The target is a DUF4296 domain-containing protein from Flammeovirga: MKRILNVLALGLILVSCAPKQQAEAPADLLSKDIVINVLIDLYKAEATVSTQHLPKDEAMNAYIALQDNIYTKNNVDSAAFNKSYNFYLKNRVEEAAEIQKTVVERLKEEKEELSKNQTNNGLIEE

The starting binder is a nanobody, numbered sequentially along its chain: QLQLVESGGGLVQAGGSLRLSCTASGSNYAMGWFRQGPGKEREFVAVISASERIIYYVDSVKGRFTISRDNAKNTLYLQMNSLKSEDTAVYYCAAWDLDSPGGRLYWGKGTRVTVSS

Modelled complex:
Amino acid sequence: MKRILNVLALGLILVSCAPKQQAEAPADLLSKDIVINVLIDLYKAEATVSTQHLPKDEAMNAYIALQDNIYTKNNVDSAAFNKSYNFYLKNRVEEAAEIQKTVVERLKEEKEELSKNQTNNGLIEE
Amino acid sequence: QLQLVESGGGLVQAGGSLRLSCTASGSNYAMGWFRQGPGKEREFVAVISASERIIYYVDSVKGRFTISRDNAKNTLYLQMNSLKSEDTAVYYCAAWDLDSPGGRLYWGKGTRVTVSS
């Protein structure tokens, strides 16, 4: 067991100490807040489409129309969003984790708010 | 809460034309048309994005139906040409509201279209 720890410590030190420059951010990198807002809306769009139990192609077509609306609403295009999100995932691991955590927390809060409205009013969405 | 009001349904002979409208009471959304024929489940007809760039139709209506919108009036349209008896249904306007908690899909009360042979 001590031999495994020594090999790992040596390997980690060499990798960690290598002069690795952070990849340069694209000039048009979207902020974490914009990426978070787009991701939340994409998950909500998928949820609203899935409630209709559409055939696969019709569901995909509806979802694509919602994606276009999400990008327009946030003043971004799909290429800029995908480029920025991929950059965070590949090159900014702690920020990518924060993005995902914030998205999950915000979606959880919205689900809790929805439950309160159903309980208070007996309201059922179609 | 989003309100959707359809109009323009009626009785029309096969081969005829009809134009449906749907007025929304709120912000711009991705919007669409669904229909439910006698004894059938509700089915997708068409969808249009808020920007109007993304439009899809179910195969059975391609070339005959045109979805459009006037965002200044918050109004959705469905132009139906070359109508067939199979197009007989209650037509529903739908809007995807992604601003509401959890996202919501809203429906109008429907407008009846009857195509006589």

Every structure and effect described here is a computed prediction rather than a measurement.

The first trial is P101D, in the nanobody's CDR3 loop, where the proline rests against E110 and E113 on a target helix. Modelled in complex with the target, the variant seems a far weaker binder, so the starting sequence remains the best design so far. The nanobody can no longer be placed reliably on the target. Aspartate would bring a negative charge up to two glutamates and also release the backbone constraint of the proline ring, and either could be costly.

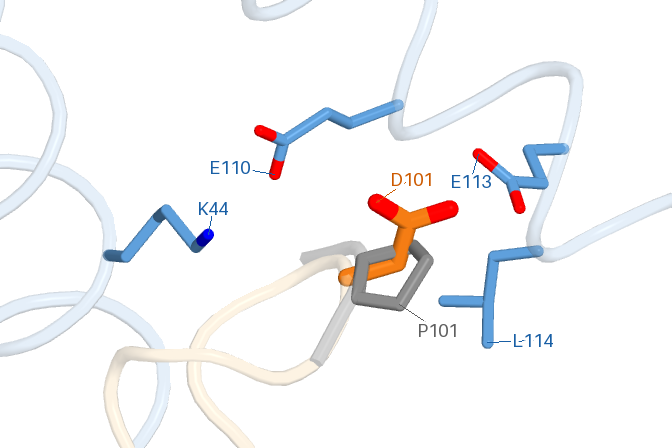
P101D is overlaid on the earlier design's pose, with the old side chain in gray, the new one in orange, and target residues K44, E110, E113 and L114 in blue. The close-ups each come from a single predicted structure, whose polar contacts are dashed; some don't hold up in repeat predictions, and the text doesn't count them.

G103A adds a methyl group two residues along, at a glycine that only grazes the target's K44 and T48. The predicted verdict is a large loss. No convincing binding mode emerges. Since the glycine contributes so little contact, its value may lie in a backbone conformation or a close approach that leaves no room for a side chain.

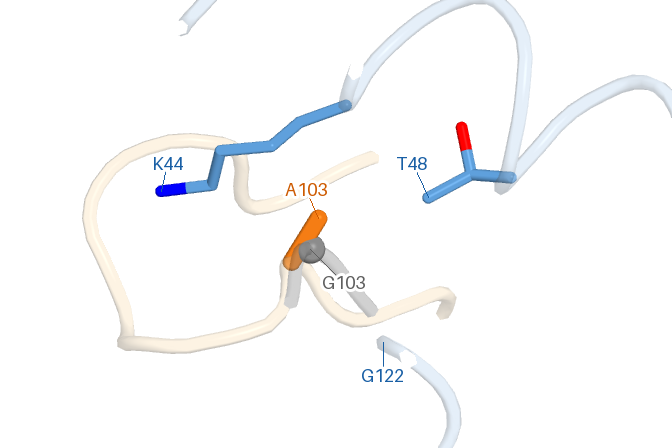
G103A is shown with target residues K44, T48 and G122.

R104Y puts an aromatic ring at the next CDR3 position, where arginine makes light contact with the target's T48 and L123. This variant is likely to bind about as well as the best design so far, and it is not carried forward. The tyrosine still brushes T48, and over in CDR1 the binder's N28 gains a backbone hydrogen bond to the target's N69. The positive charge at 104 appears dispensable.

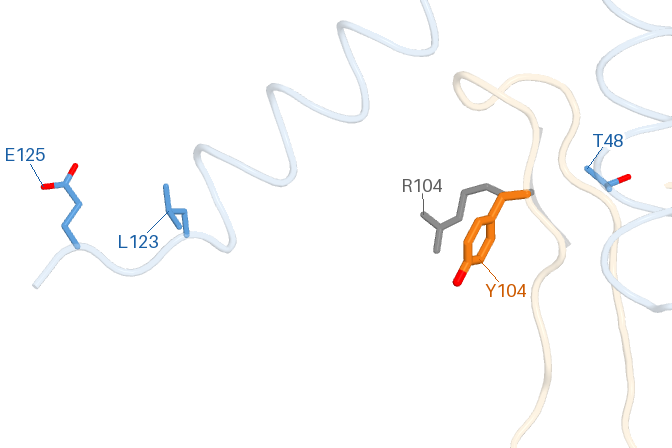
R104Y is shown with target residues T48, L123 and E125.

G102E replaces the CDR3 glycine that makes a backbone hydrogen bond to the target's E110. For predicted binding, the mutation is very harmful. The complex loses its well-defined arrangement. A glutamate here would have to fit where there was only a hydrogen, close to the like charge of E110, so crowding and repulsion are both plausible.

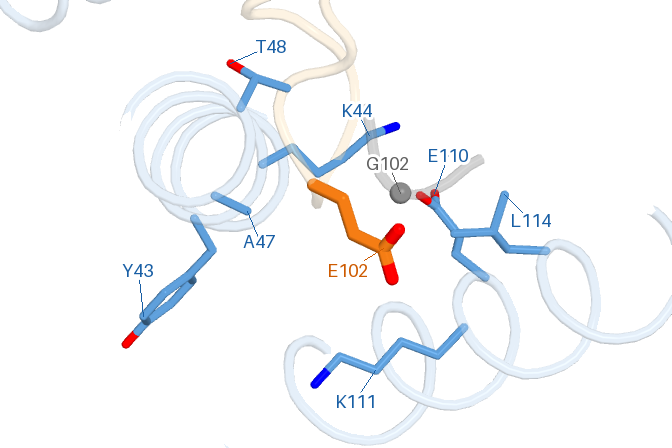
G102E is overlaid on the earlier design's pose, among target residues including K44, T48, E110 and L114.

R104L tries a branched hydrocarbon in place of the arginine that skims the target's T48 and L123. In the modelled complex, it looks like a much weaker binder. There is no dependable pose from which to read new contacts. Loss of charge is unlikely to be the whole reason, because tyrosine is also uncharged and is tolerated.

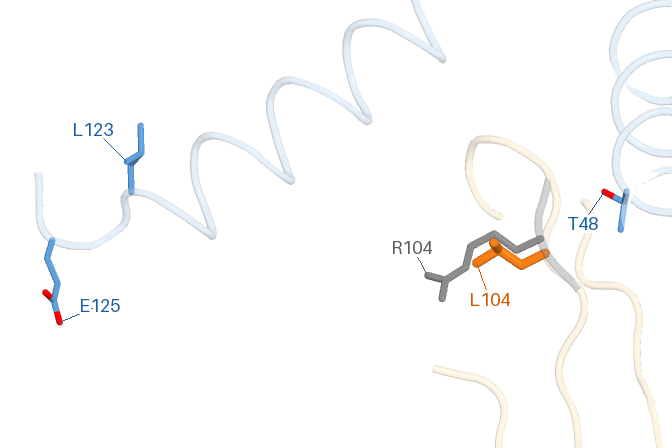
R104L is shown with target residues T48, L123 and E125.

S49F moves to CDR2, where the serine lies against A65 and D68 on a target helix and hydrogen bonds to D68. The computed result is a heavy loss. The nanobody's position becomes uncertain. Phenylalanine cannot supply the hydroxyl's hydrogen bond, and its ring is probably too large for a site pressed so close to the helix.

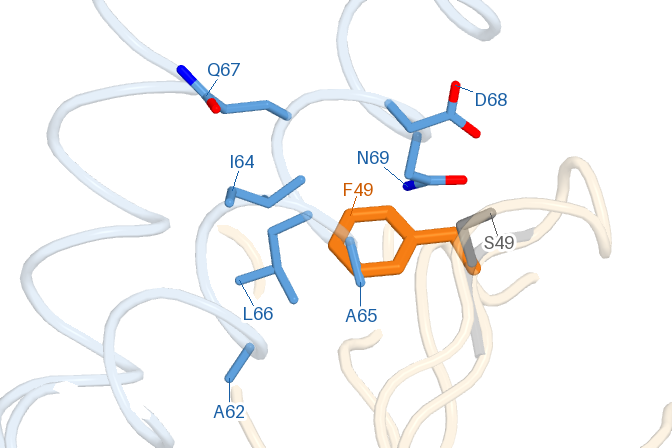
S49F is overlaid on the earlier design's pose, beside target residues including I64, A65, D68 and N69.

R53Q, also in CDR2, removes an arginine that forms a salt bridge with the target's D68. The variant is expected to bind roughly as well as the best design so far, and arginine stays. The glutamine finds no lasting partner on the target, so the salt bridge seems to add little. It may be that the binder's S49 and S51, both hydrogen bonded to D68, already satisfy that carboxylate.

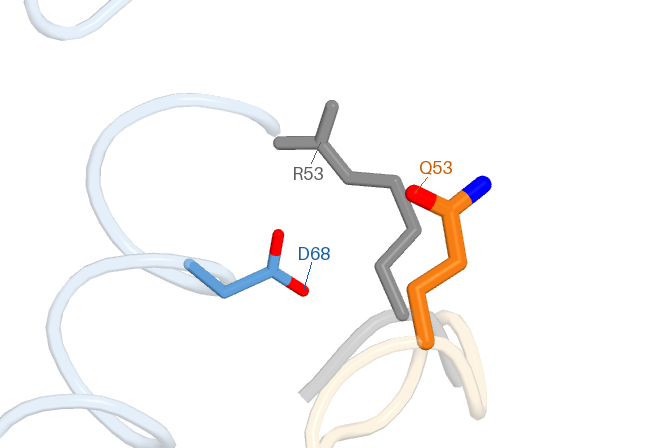
R53Q is shown with target residue D68.

R104G strips away the CDR3 side chain that lightly meets the target's T48 and L123. The effect on modelled binding is severely damaging. No clear docking arrangement remains. Such faint contacts hardly account for so large a change, and a more plausible cause is that a third consecutive glycine makes the loop too flexible.

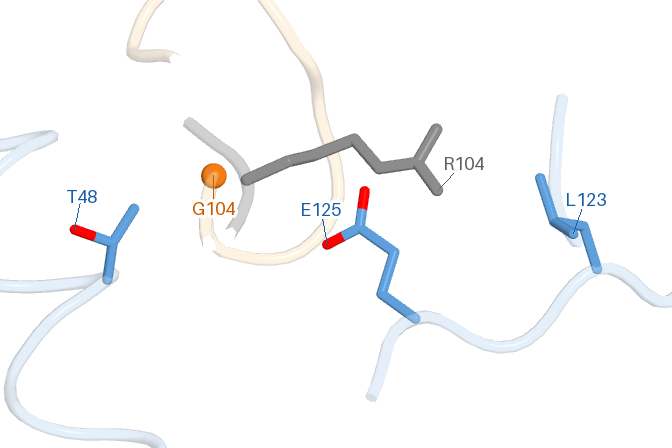
R104G is overlaid on the earlier design's pose, with target residues T48, L123 and E125.

G102S places a small, neutral side chain on the glycine whose backbone bonds to the target's E110. Modelled with the target, this variant appears to bind far more weakly. It cannot be positioned with any certainty. Serine fares as badly as glutamate, so charge alone is an unlikely explanation, and the position probably needs the small size or backbone freedom of glycine.

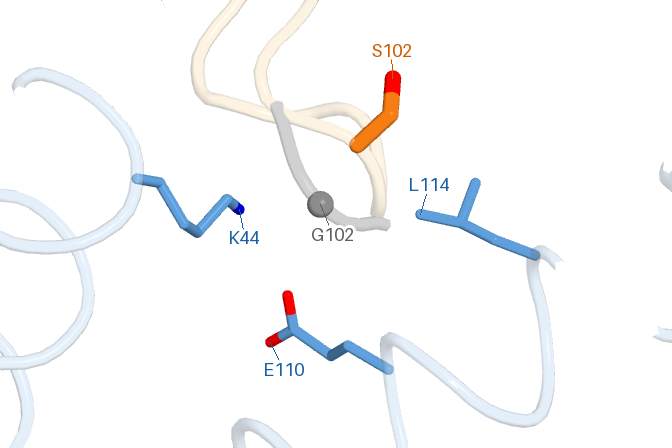
G102S is shown with target residues K44, E110 and L114.

W96Y exchanges one aromatic for another near the start of CDR3, where tryptophan sits against the target's T48 and L66. The prediction comes out as a large loss. The tyrosine variant has no trustworthy bound pose. The indole spans residues from two helical stretches of the target, and a smaller ring with a polar tip may fail to fill that space or to support the loop.

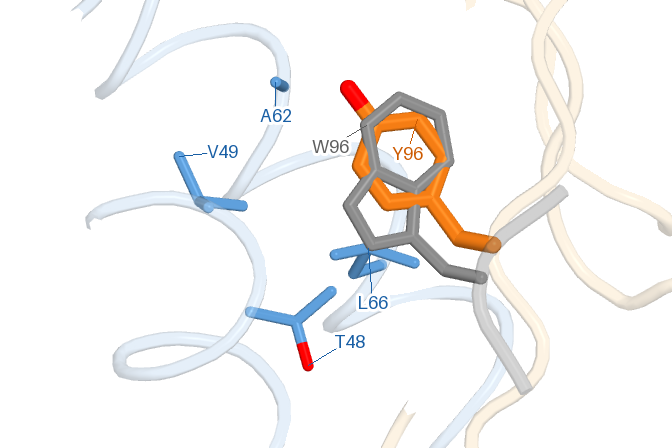
W96Y is shown with target residues T48, V49, A62 and L66.

A30W enlarges a CDR1 alanine whose methyl group meets the target's A65 and L66. The variant is predicted to bind much less tightly than the best design so far. Its placement on the target is unresolved. Although this patch is hydrophobic, alanine already reaches it, and an indole would probably push the two surfaces apart.

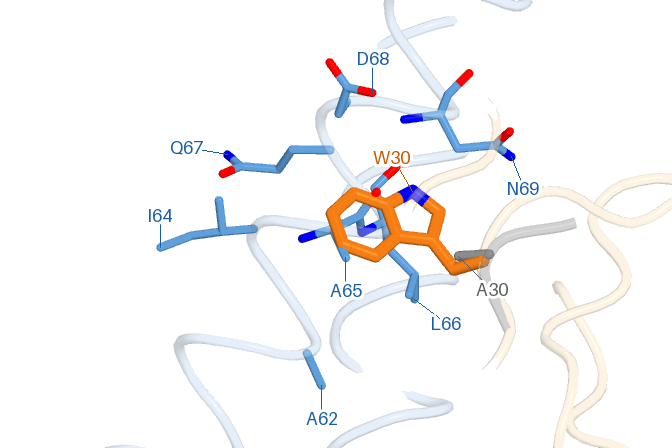
A30W is overlaid on the earlier design's pose, beside target residues including A62, A65, L66 and N69.

G103D introduces an acid at the glycine lying just within reach of the target's K44 and T48. For binding, it is computed to be highly detrimental. No reliable complex forms in which to look for a salt bridge to K44. As with alanine, the likely trouble is having a side chain at this point in the loop at all.

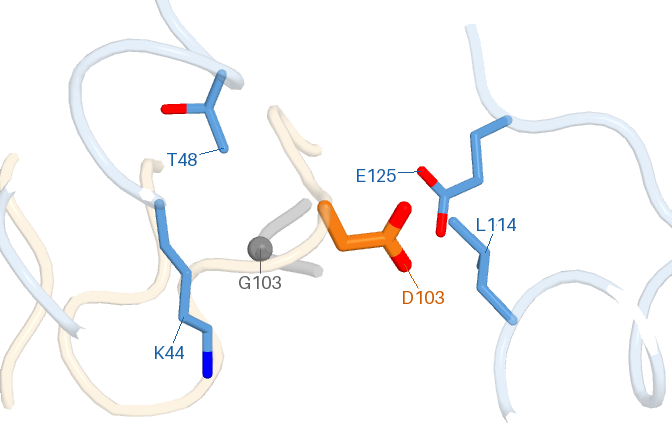
G103D is overlaid on the earlier design's pose, with target residues K44, T48, L114 and E125.

R104T substitutes a short polar residue for the arginine that brushes the target's T48 and L123. As modelled, the variant seems no different as a binder, and it is set aside. Threonine keeps a marginal contact with T48. Arginine, tyrosine and threonine all carry a polar group that leucine and glycine lack, which might matter here, but the contacts do not explain the split.

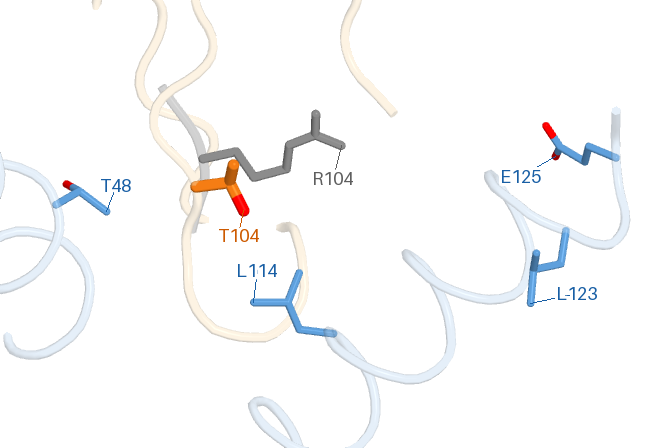
R104T is shown with target residues T48, L114, L123 and E125.

D99Y replaces the CDR3 aspartate that makes a salt bridge with the target's K73. The predicted verdict is neutral, and the starting sequence is still the best design so far. The tyrosine now lies against K73. Packing seems to make up for the lost charge pair, which suggests that this position has room for a ring and does not need an acid.

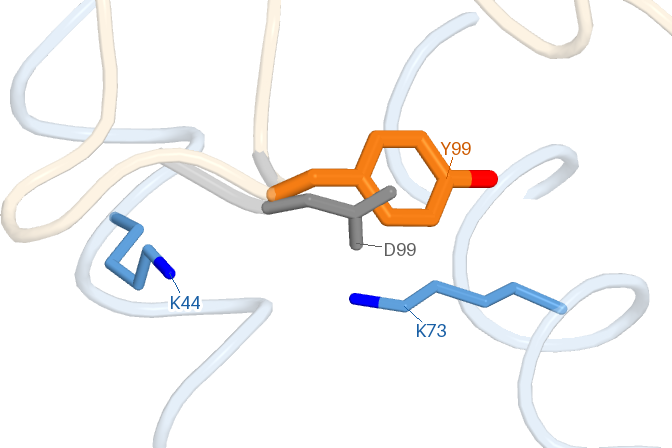
D99Y is shown with target residues K44 and K73.

G103H puts an imidazole on the glycine that glances off the target's K44 and T48. The variant is expected to hold the target far less well than the best design so far. Its binding mode is poorly defined. A small, an acidic and an aromatic replacement now give the same result, which points to a need for glycine itself.

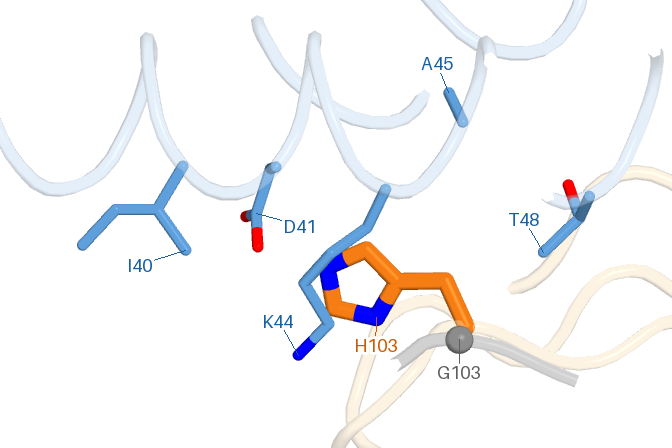
G103H is overlaid on the earlier design's pose, with target residues I40, D41, K44, A45 and T48.

D99W swaps the aspartate paired with the target's K73 for tryptophan. For predicted binding, the mutation is beneficial, and this variant becomes the best design so far. The indole lies against the target's D41, N69, I70 and K73, while the binder's neighbouring L98 gives up its packing against the target's K44. Tyrosine removes the same charge without a gain, so the benefit probably comes from the larger ring system, which reaches beyond K73 to the hydrophobic I70 and across to D41.

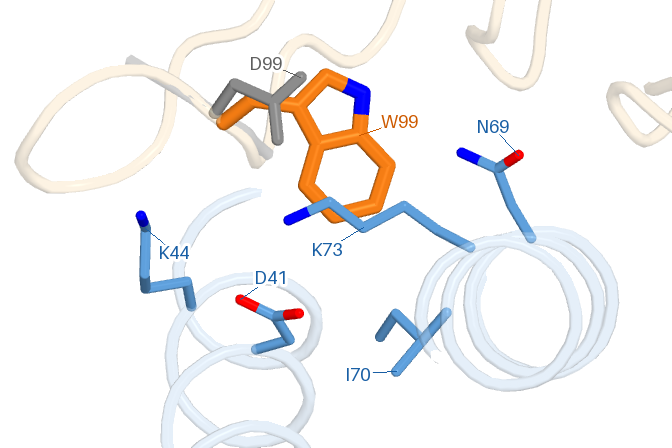
D99W is shown with target residues D41, K44, N69, I70 and K73.

I54K, made with W99 in place, changes a CDR2 isoleucine that rests on the target's I64, A65 and D68. Modelled in the complex, the variant appears to be a stronger binder, and it takes over as the best design so far. Lysine touches the same residues, so the contacts alone do not explain the gain. Its methylene chain may preserve the packing while its positive charge suits the acidic D68, although no salt bridge is seen between them.

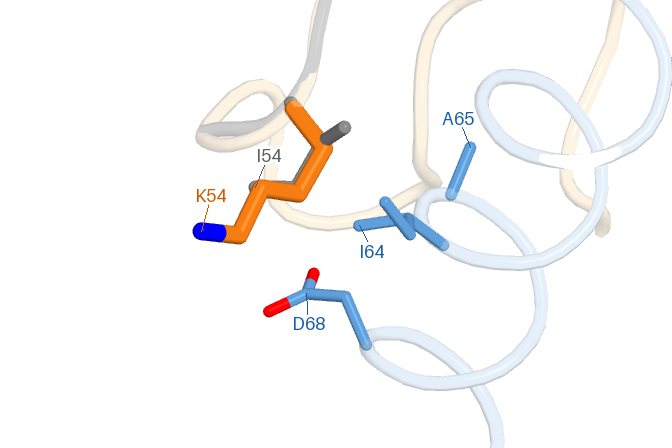
I54K is shown with target residues I64, A65 and D68.

Y29T, on the design carrying W99 and K54, shortens a CDR1 tyrosine that only just meets the target's N69. The computed verdict is a large loss, and tyrosine is kept. The threonine nevertheless packs against the target's L66 and N69, and the binder's A50 also gains packing against N69. These added contacts do not account for the result. Perhaps the tyrosine ring supports the shape of the binder's own loops.

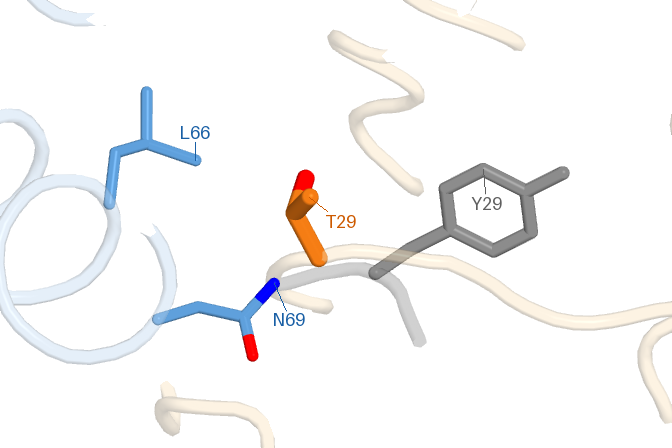
Y29T is shown with target residues L66 and N69.

The best design overall carries D99W and I54K. Its interface is modelled with confidence, and it is predicted to bind far better than the starting nanobody.

Its sequence is: QLQLVESGGGLVQAGGSLRLSCTASGSNYAMGWFRQGPGKEREFVAVISASERKIYYVDSVKGRFTISRDNAKNTLYLQMNSLKSEDTAVYYCAAWDLWSPGGRLYWGKGTRVTVSS

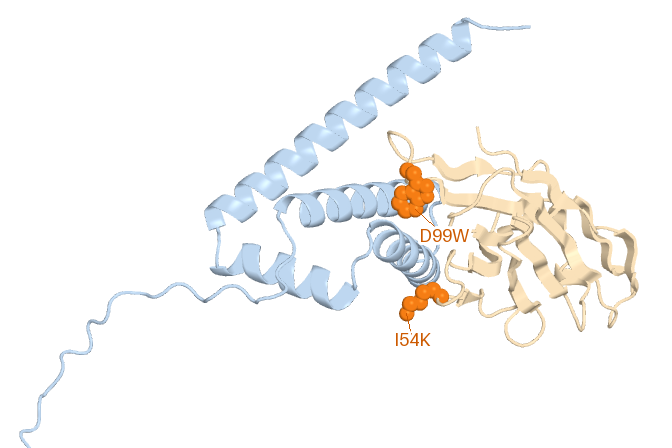
The whole final complex is shown with the target in pale blue, the binder in pale orange, and the side chains introduced by I54K and D99W as orange spheres.

The predictions favor a binder that covers the target's helical surface with hydrophobic CDR3 side chains. The binder's W96 lies on the target's L66 and hydrogen bonds to T48, and tyrosine is no substitute for it. L98 meets the target's A45, L66 and I70, and tryptophan at binder position 99 extends the packing to D41, N69 and K73. Backbone hydrogen bonds tie the binder's L98 and S100 to the target's K44, and G102 to the target's E110. P101, G102 and G103 are best left alone, since every replacement tried, even with serine or alanine, is predicted to be very costly. Position 104 accepts arginine, tyrosine or threonine, but not leucine or glycine.

Against the target helix bearing A65 and D68, the predictions favor small residues at binder positions 30 and 49, where large aromatics should be avoided. The binder's S49 and S51 offer hydroxyls to D68, lysine is preferred to isoleucine at 54, and the salt bridge from R53 appears optional. The binder's F34, F44, V47, Y56, L105 and W107 complete the modelled packing, though no trial tests them. Light contact with the target is no guarantee that a residue is free to change, and the predictions favor keeping both Y29 and G103 in the binder despite how little they touch.